# Tuning a minibinder against an Acidovorax NlpE-domain protein

A tryptophan on a surface loop was the most distinctive residue of this site, which also held two tyrosines, several small residues and an aspartate. The target was an NlpE C-terminal OB domain-containing protein from an unclassified Acidovorax, and the sequence may cover only one domain. All structures and binding outcomes here came from computation, and none from experiment.

Target sequence: MRWPAMGMAAGLACVLSGCALTGAAGYPPSASRVLAVPADLPTPRLFDCAAASLARMSEASSAWPGIMRRDDAQGLLESGHFPEWNRSGFRMRIERPPGGGEATLTLKAGGAYLADLGAAQAMNDFEAVLRPCIGAAGGGRTQG

Starting design: SEEEFEEDFREFDGYLRRFLRREGLEGEYPELRREGRRLFRKVQSYLRENIPEDEYEEELEEVAEDIVEILLRRRRRRQ

Predicted structure:
């Protein structure tokens, strides 16, 4: 009697069908933006602004999770469990090359929130809070 | 399908009623159910296409709670 063949057949059919039907690449809906960052603004300052902005968004709505990962040297900041594909809320990832330059913002709108603001509007709202902080931080370098 | 939607909504509705009772908001149920159905329809096909079946019920419960939060926030903005 060949026990592995019976269990393998049932498991294989489920796995093959499930993977083909998930459409994981399209979920959750996301928005992506390139953020112009002043050339002389160090990544730690950019991420300080992002953290303050996320905290402010979170004060107004529980849809905005706190920071779970911040690595200034690698230029990565993530709110919530960003890498997981199925988490509720407006999860943000901010990436900036270690040598500096422009940053990339990615926002996932998971759960019911995909039908609320959506990713694009949530990103607009976040940028509206972030940009003044970046402007103030970048402009301060002229003092002694 | 519409049959799949109605089955999922029935389960969602159960979670909705339970949550509203827990929060002391039973009087809001007729309005929140009506509005919540519209939001749920936008979300349901996305969830069915993407959430594994063994996680689906837990996801529906979370969605019901989030929809109530969304709708109550929209009410405050309309005031």
């Amino acid at each position: 009697m060949r026990w592995p063949a019976m269990g393998m057949a049932a498991g294989l059919a489920c796995v093959l069908s499930g993977c083909a039907l998930t459409g994981a690449a399209g979920y959750p809906p996301s928005a992506s933006r390139v953020l112009a960052v002043p050339a002389d603004l160090p990544t730690p300052r950019l991420f300080d602004c992002a953290a303050a902005s996320l905290a402010r968004m979170s004060e107004a709505s529980s849809a905005w999770p706190g920071i779970m990962r911040r690595d200034d040297a690698q230029g990565l900041l993530e709110s919530g469990h960003f890498p997981e594909w199925n988490r509720s809320g407006f999860r943000m990832r901010i990436e900036r090359p270690p040598g500096g330059g422009e940053a990339t913002l990615t926002l996932k709108a998971g759960g019911a929130y995909l039908a609320d603001l959506g990713a694009a509007q949530a990103m607009n709202d976040f940028e509206a809070v972030l940009r003044p902080c970046i402007g103030a931080a970048g402009g301060g370098r002229t003092q002694g | 399908s519409e049959e799949e939607f109605e089955e999922d909504f029935r389960e969602f509705d159960g979670y909705l009623r339970r949550f509203l009772r827990r929060e002391g908001l039973e009087g809001e149920y007729p309005e929140l159910r009506r509005e919540g159905r519209r939001l749920f329809r936008k979300v349901q096909s996305y969830l069915r296409e993407n959430i594994p079946e063994d996680e689906y019920e837990e996801e529906l419960e979370e969605v019901a709670e989030d929809i109530v939060e969304i709708l109550l926030r929209r009410r405050r903005r309309r005031q």

The 79-residue binder initially laid its second helix against the target's Tyr27, Pro29, Leu114 and Ala115, and the following loop against Trp85. Its third helix ran from the target's Asn86 and Ser88 past Tyr113 to Asp116. Each step was compared with the working design, the best found up to that point.

## Step 1: Val43Ala

The binder's Val43, in helix 2, packed against the target's Leu114. Predicted affinity fell when it became alanine, and the complex could not be modelled reliably. Removing two methyl groups probably left a gap in the nonpolar packing.

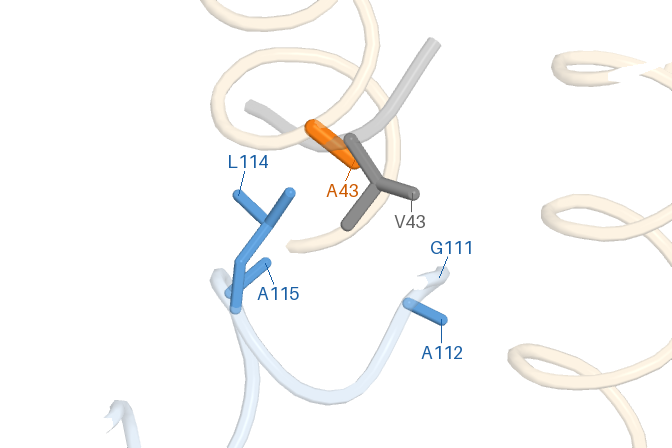
Val43Ala beside the target's Ala112, Leu114 and Ala115, with the old side chain gray, the new one orange and target residues blue. Here and below, any dashes link polar atoms that lie close in one sampled model; the text follows the consensus of the predictions, so the two can differ.

## Step 2: Asp66Met

In helix 3, the binder's Asp66 hydrogen-bonded to the target's Ser88 and lay against Tyr113. With methionine there, computed binding went down sharply, and no dependable pose emerged. The longer, nonpolar side chain was presumably a poor replacement for a carboxylate facing a hydroxyl.

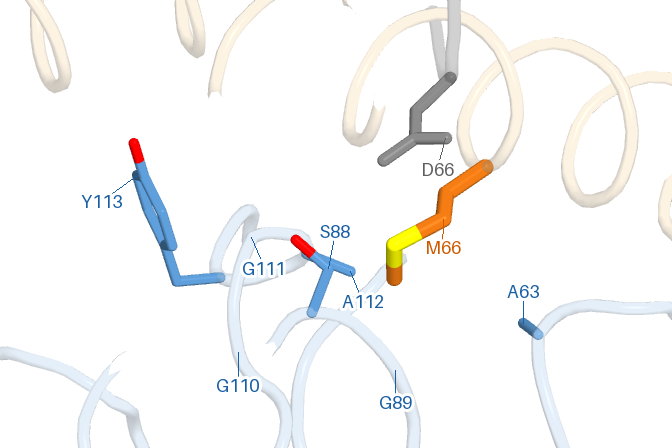
Asp66Met with the target's Ser88, Ala112 and Tyr113.

## Step 3: Glu62Arg + Ile70Trp

The binder's Glu62 only grazed the target's Ser88, while Ile70, further along helix 3, packed on Ala112, Tyr113 and Asp116. Predicted affinity fell steeply for the pair, and the binder's placement became uncertain. Tryptophan may have overfilled the isoleucine's space, though this step could not separate the substitutions.

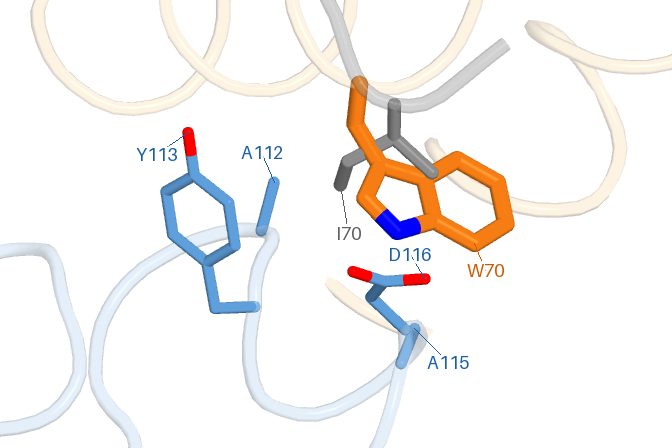
Ile70Trp laid onto the earlier pose, near the target's Ala112, Tyr113 and Asp116.

## Step 4: Arg74Phe

Near the end of helix 3, the binder's Arg74 formed a salt bridge with the target's Asp116. Phenylalanine brought a large fall in predicted affinity, with no trustworthy pose. An uncharged ring cannot pair with a carboxylate as arginine does, which was the likely cost.

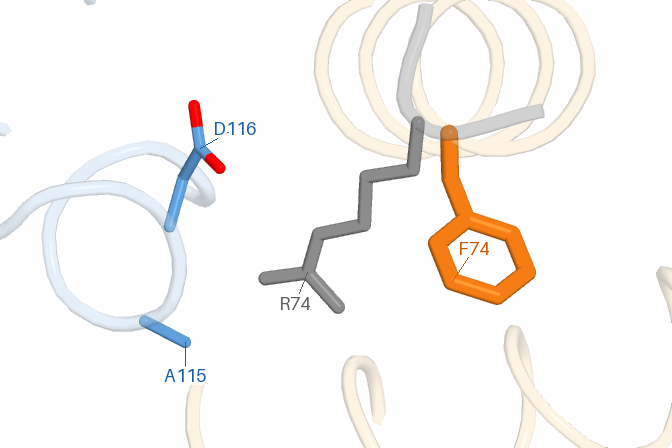
Arg74Phe laid onto the earlier pose, beside the target's Ala115 and Asp116.

## Step 5: Ala64Asn

The binder's Ala64, in helix 3, had no lasting contact with the target. Computed binding went up greatly with asparagine, and this became the working design.

Asn64 did not engage the target either, but contacts changed elsewhere. The binder's Tyr46 gained a hydrogen bond to the backbone of the target's Gly26, and Leu47 and Ile51 settled on Tyr27. The binder's Val43 left Leu114, and Asn50 left Trp85. The effect was apparently indirect, perhaps a change in how the helices sat together.

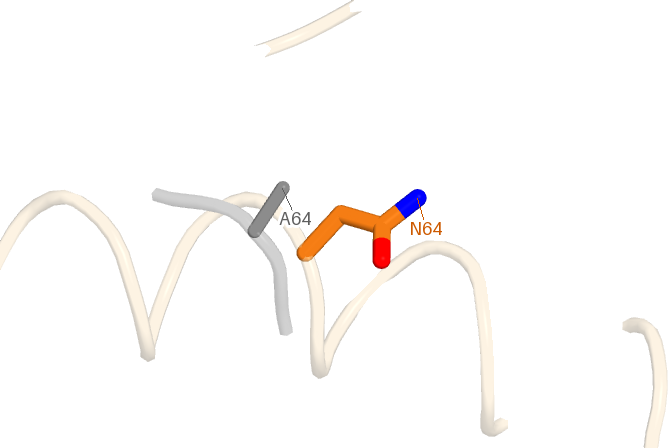
Ala64Asn, with no target residue close enough to be drawn.

## Step 6: Gly27Arg + Val43Ile + Arg74Glu

The binder's Gly27, in helix 2, made no steady contact, Val43 now rested on the target's Ala112, and Arg74 still paired with Asp116. Together the substitutions sent computed binding far down and left the pose unresolved. Glutamate facing aspartate plausibly turned attraction into repulsion, although the other changes could have contributed.

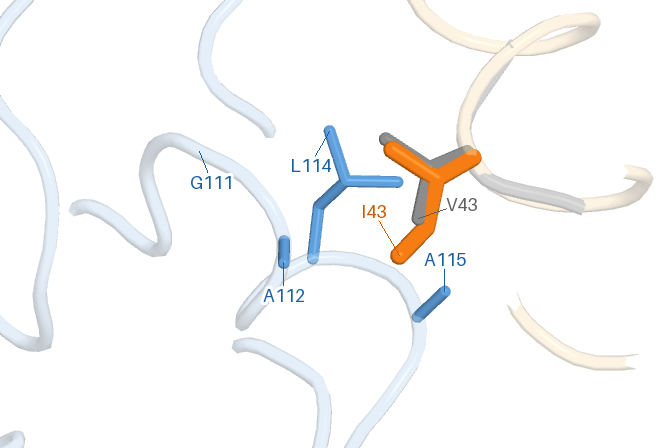
Val43Ile laid onto the earlier pose, near the target's Ala112, Leu114 and Ala115.

## Step 7: Glu62Arg

The binder's Glu62 lay at the fringe of the target's Asn86 and Ser88. Predicted affinity rose with arginine alone, and the substitution was carried forward.

Arg62 hydrogen-bonded to the backbone of Asn86 and packed on Ser88, probably helped by its reach and its donor groups. The binder's Asp66 gained packing and a backbone hydrogen bond with the target's Ala112, while Glu59 stopped packing on Asn86. This cast suspicion on Ile70Trp in step 3, although the background had since changed.

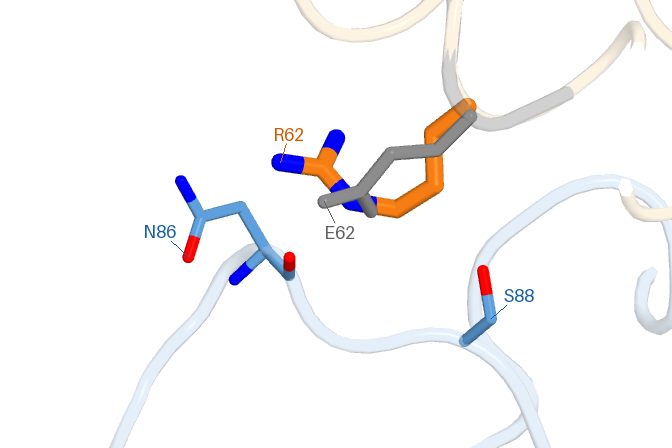
Glu62Arg beside the target's Asn86 and Ser88.

## Step 8: Val43Thr + Glu65Pro

The binder's Val43 packed on the target's Ala112, while Glu65 in helix 3 had no regular partner. Computed binding went down markedly. Thr43 still touched Ala112 and Pro65 stayed clear of the target, but the pose shifted, and the binder's Tyr46 lost its hold on Gly26 and Tyr27. Proline may have distorted the helix, or threonine's hydroxyl may have suited the nonpolar patch poorly.

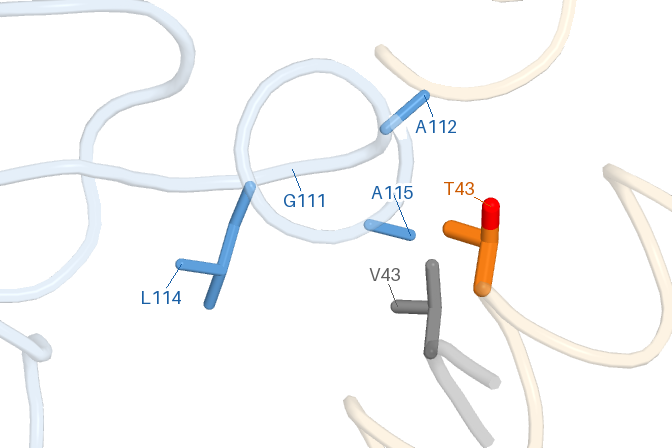
Val43Thr with the target's Ala112, Leu114 and Ala115.

## Step 9: Gln44Trp

The binder's Gln44, in helix 2, had no consistent target contact. Predicted affinity fell a long way with tryptophan, which found no partner either. The binder's Tyr46 came away from the target's Gly26, and Leu47 from Tyr27. New contacts, including Pro52 on the target's Trp85, evidently did not compensate. The bulky ring may have disturbed the seating of helix 2.

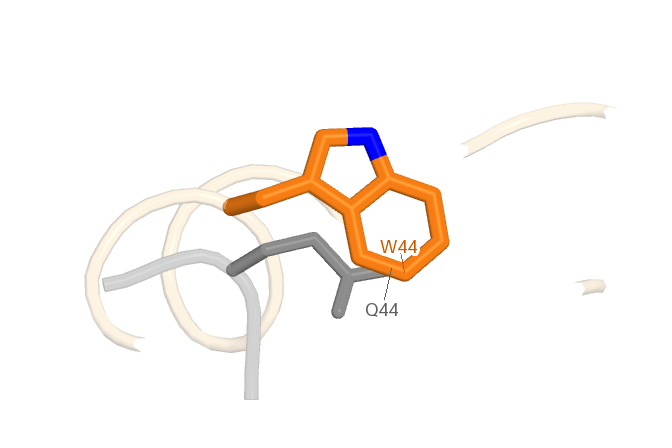
Gln44Trp, with no target residue within drawing range.

## Step 10: Val43Tyr

Tyrosine replaced the binder's Val43 where it met the target's Ala112. Computed binding went down heavily, and no convincing complex formed in the model. With alanine also unfavorable, the position seemed to need a particular size, which an aromatic ring probably exceeded.

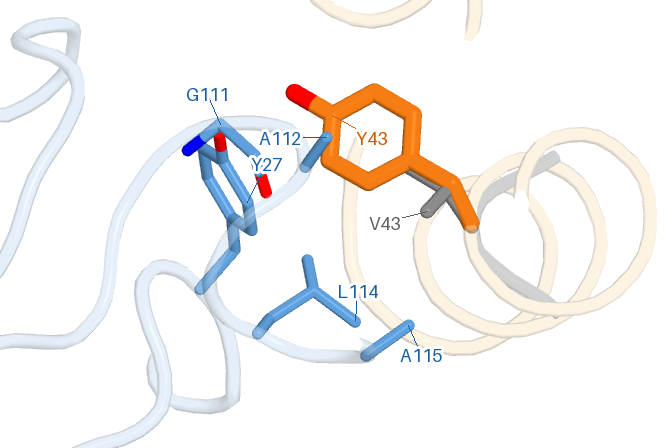
Val43Tyr laid onto the earlier pose, among the target's Tyr27, Ala112 and Leu114.

## Step 11: Glu55Tyr + Val63Asn + Arg73His

Along helix 3, the binder's Glu55 packed on the target's Trp85, Val63 packed on Gly111, and Arg73 formed a salt bridge with Asp116. Predicted affinity fell substantially.

Asn63 hydrogen-bonded to the backbone of Ala112, but Tyr55 and His73 kept no steady contact. The pose moved, parting the binder's Lys42 from Ala115 and its Tyr46 from Gly26. The lost salt bridge was a plausible contributor, though no substitution was isolated.

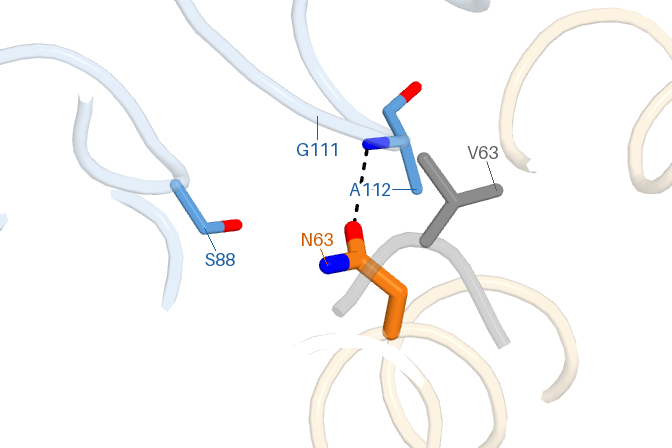
Val63Asn near the target's Ser88, Gly111 and Ala112.

## Step 12: Glu55Met

The binder's Glu55 lay against the target's Trp85. Methionine left computed binding essentially unchanged, so glutamate stayed. Met55 packed on the same tryptophan, suggesting that either flexible side chain could supply this contact.

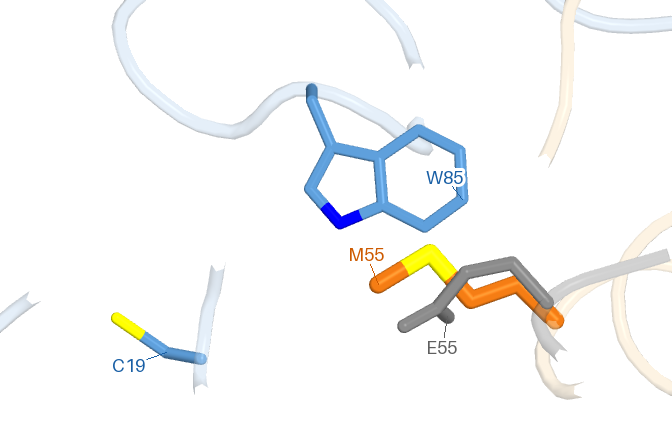
Glu55Met with the target's Trp85 and Cys19.

## Step 13: Val43Gly

Glycine removed the side chain with which the binder's Val43 touched the target's Ala112. The fall in predicted affinity was large, and the pose could not be established. Glycine offers little packing and tends to loosen helices, and either effect could have mattered.

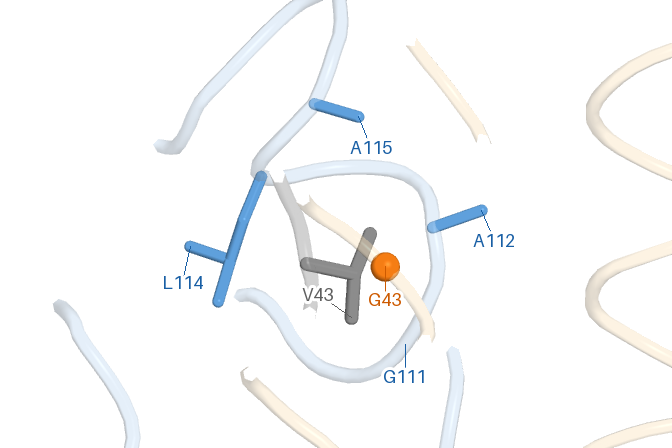
Val43Gly beside the target's Ala112, Leu114 and Ala115.

## Step 14: Glu59Leu + Arg75Leu

By now the binder's Glu59 hydrogen-bonded to and packed on the target's Tyr27, while Arg75, late in helix 3, had no stable contact. Computed binding went up, and both leucines entered the working design.

Leu59 packed on Tyr27, Trp85 and Asn86, whereas Leu75 remained off the interface. Nonpolar contact with both aromatic rings was the likelier explanation, though the substitutions came together. The gain came despite the binder's Arg62 moving close to the target's similarly charged Arg87.

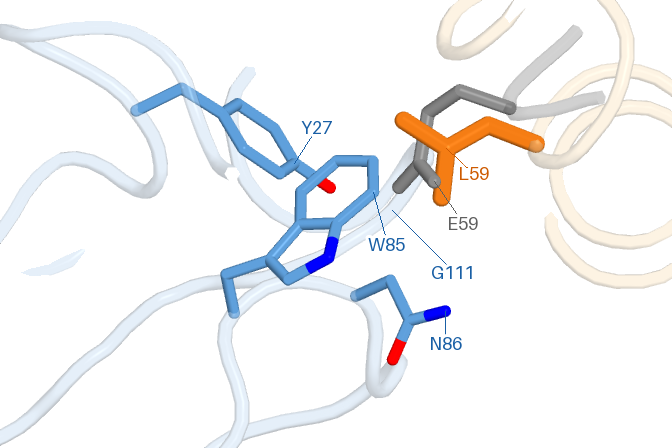
Glu59Leu among the target's Tyr27, Trp85 and Asn86.

## Step 15: Ile51Phe

In the loop between helices 2 and 3, the binder's Ile51 packed on the target's Tyr27. Predicted affinity fell sharply with phenylalanine. Phe51 still touched Tyr27, so the contacts did not explain the loss; the rigid ring may have fitted the space less well.

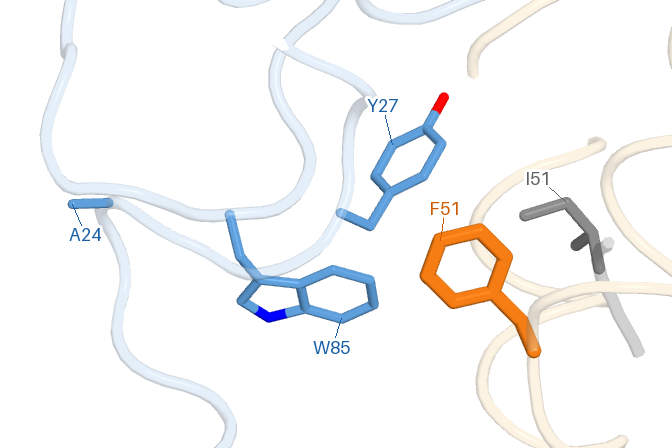
Ile51Phe near the target's Ala24, Tyr27 and Trp85.

## Step 16: Leu39Pro + Leu59Ile

The binder's Leu39, in helix 2, brushed the target's Ala115, and Leu59 packed on Tyr27, Trp85 and Asn86. This pair drove computed binding far down. Pro39 made no steady contact, and Ile59 kept the aromatic partners but lost Asn86, while the binder's Val43 gained Leu114 and Ala115. Proline within a helix was a likely liability, but isoleucine's different branching could also have counted.

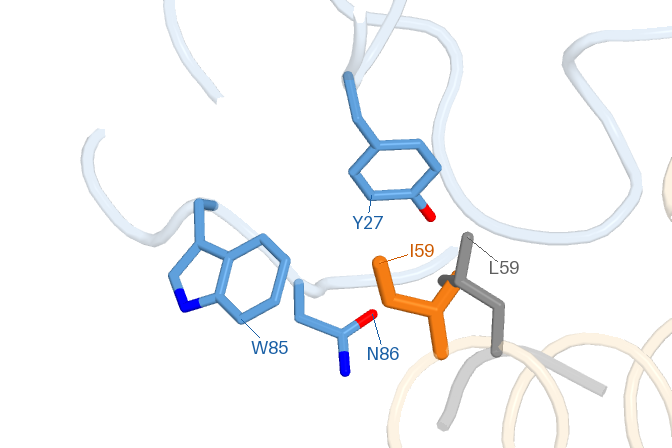
Leu59Ile with the target's Tyr27, Trp85 and Asn86.

## Step 17: Glu69Arg

The binder's Glu69, in helix 3, hydrogen-bonded to the target's Ser62 and Tyr113. Predicted affinity held about level after the charge reversal, which was not kept. Arg69 only skimmed Tyr113, and the binder's Arg62 no longer lay close to Arg87. The glutamate's hydrogen bonds may have been worth little, or their loss may have been offset by reduced repulsion.

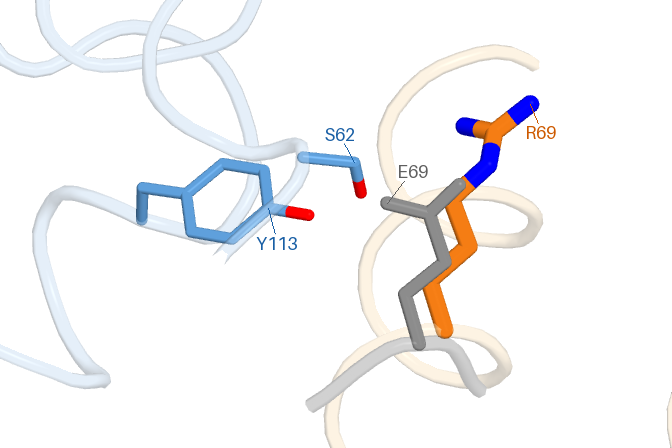
Glu69Arg beside the target's Ser62 and Tyr113.

## Step 18: Ile51Leu + Pro52Tyr + Glu69Met

In the binder's loop, Ile51 packed on the target's Tyr27 and Pro52 had no persistent contact; in helix 3, Glu69 bonded to Ser62 and Tyr113. Predicted affinity rose, and all three substitutions were carried forward.

Leu51 touched both Tyr27 and Trp85. Tyr52 packed on the target's Arg2 and Pro4 and hydrogen-bonded to the Arg2 backbone, and the binder's Glu58 came against Trp85. Met69 made only glancing contact with Ser62 and Tyr113. The broader footprint around the loop probably helped, but the credit could not be divided.

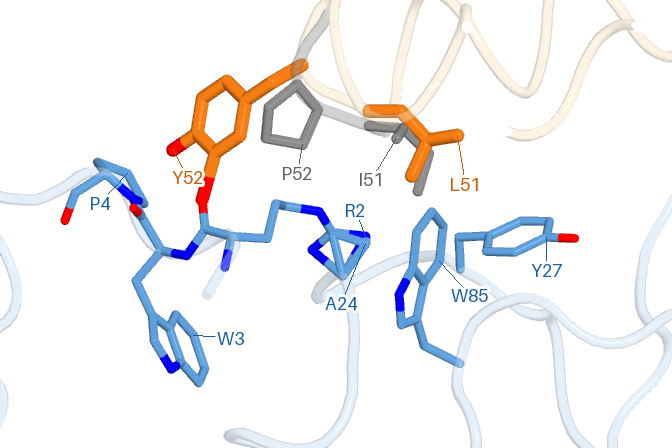
Ile51Leu + Pro52Tyr with the target's Arg2, Pro4, Tyr27 and Trp85.

## Step 19: Leu59Glu

The binder's Leu59, packed on the target's Tyr27, Trp85 and Asn86, was returned to glutamate. Computed binding went down, so leucine stayed. Glu59 regained its hydrogen bond to Tyr27 and still touched Asn86, but both it and the binder's Glu58 lost contact with Trp85. This single substitution supported the reading of step 14: nonpolar packing seemed to serve better here than a hydrogen bond.

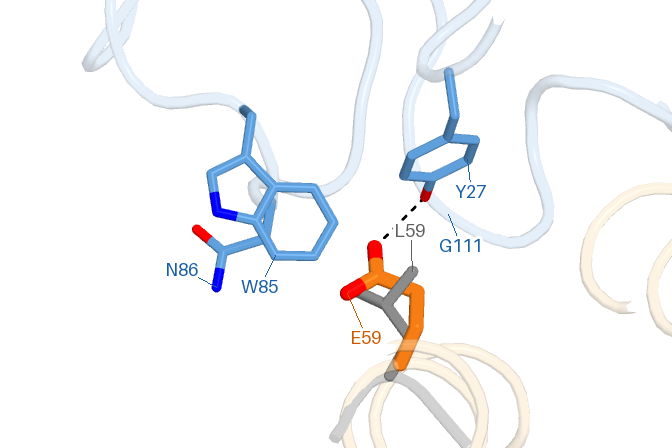
Leu59Glu near the target's Tyr27, Trp85 and Asn86, with the old binder laid onto the new pose.

## The resulting design

The design from step 18 was the best overall, with a confidently modelled interface and predicted affinity far above that of the start. It carried Ile51Leu + Pro52Tyr + Glu59Leu + Glu62Arg + Ala64Asn + Glu69Met + Arg75Leu.

Final design: SEEEFEEDFREFDGYLRRFLRREGLEGEYPELRREGRRLFRKVQSYLRENLYEDEYEELLERVNEDIVMILLRRLRRRQ

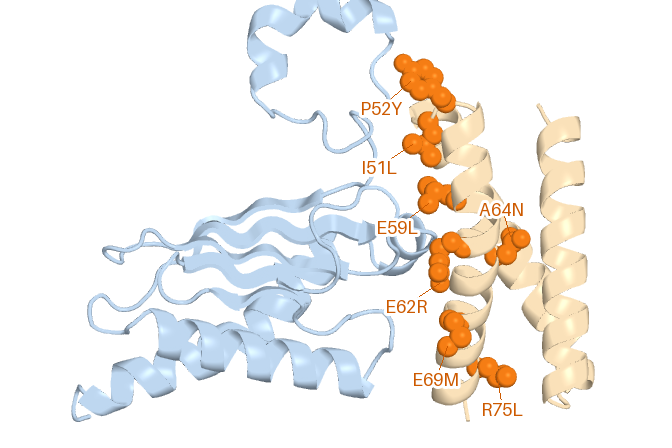
The whole final complex, with the target pale blue, the binder pale orange and side chains that differ from the start as orange spheres.

## What this target wants from a binder

Around the target's Tyr27 and Trp85, the predictions favored aliphatic packing: leucine at binder position 59, supported by Leu47 and Leu51. The binder's Tyr46 bonded to the Gly26 backbone, a contact lost in several weaker variants. Tyr52 extended the interface to the target's Arg2 and Pro4, though it was never tested alone.

Near the target's Ala112, the models favored valine at binder position 43 over smaller or aromatic residues, with Ile70 packing nearby. The polar partners called for polar side chains: the binder's Arg62 near Asn86 and Ser88, Asp66 for Ser88 and the Ala112 backbone, and Arg73 and Arg74 for Asp116. Asparagine was favored at binder position 64 despite making no steady target contact, while positions 55 and 69 tolerated some change.

The predictions argued against aromatic bulk at binder positions 43, 44 and 51, and against giving up Asp66 or Arg74. Less directly, because they came in combinations, tryptophan at 70, histidine at 73 and prolines inside the helices also looked best avoided.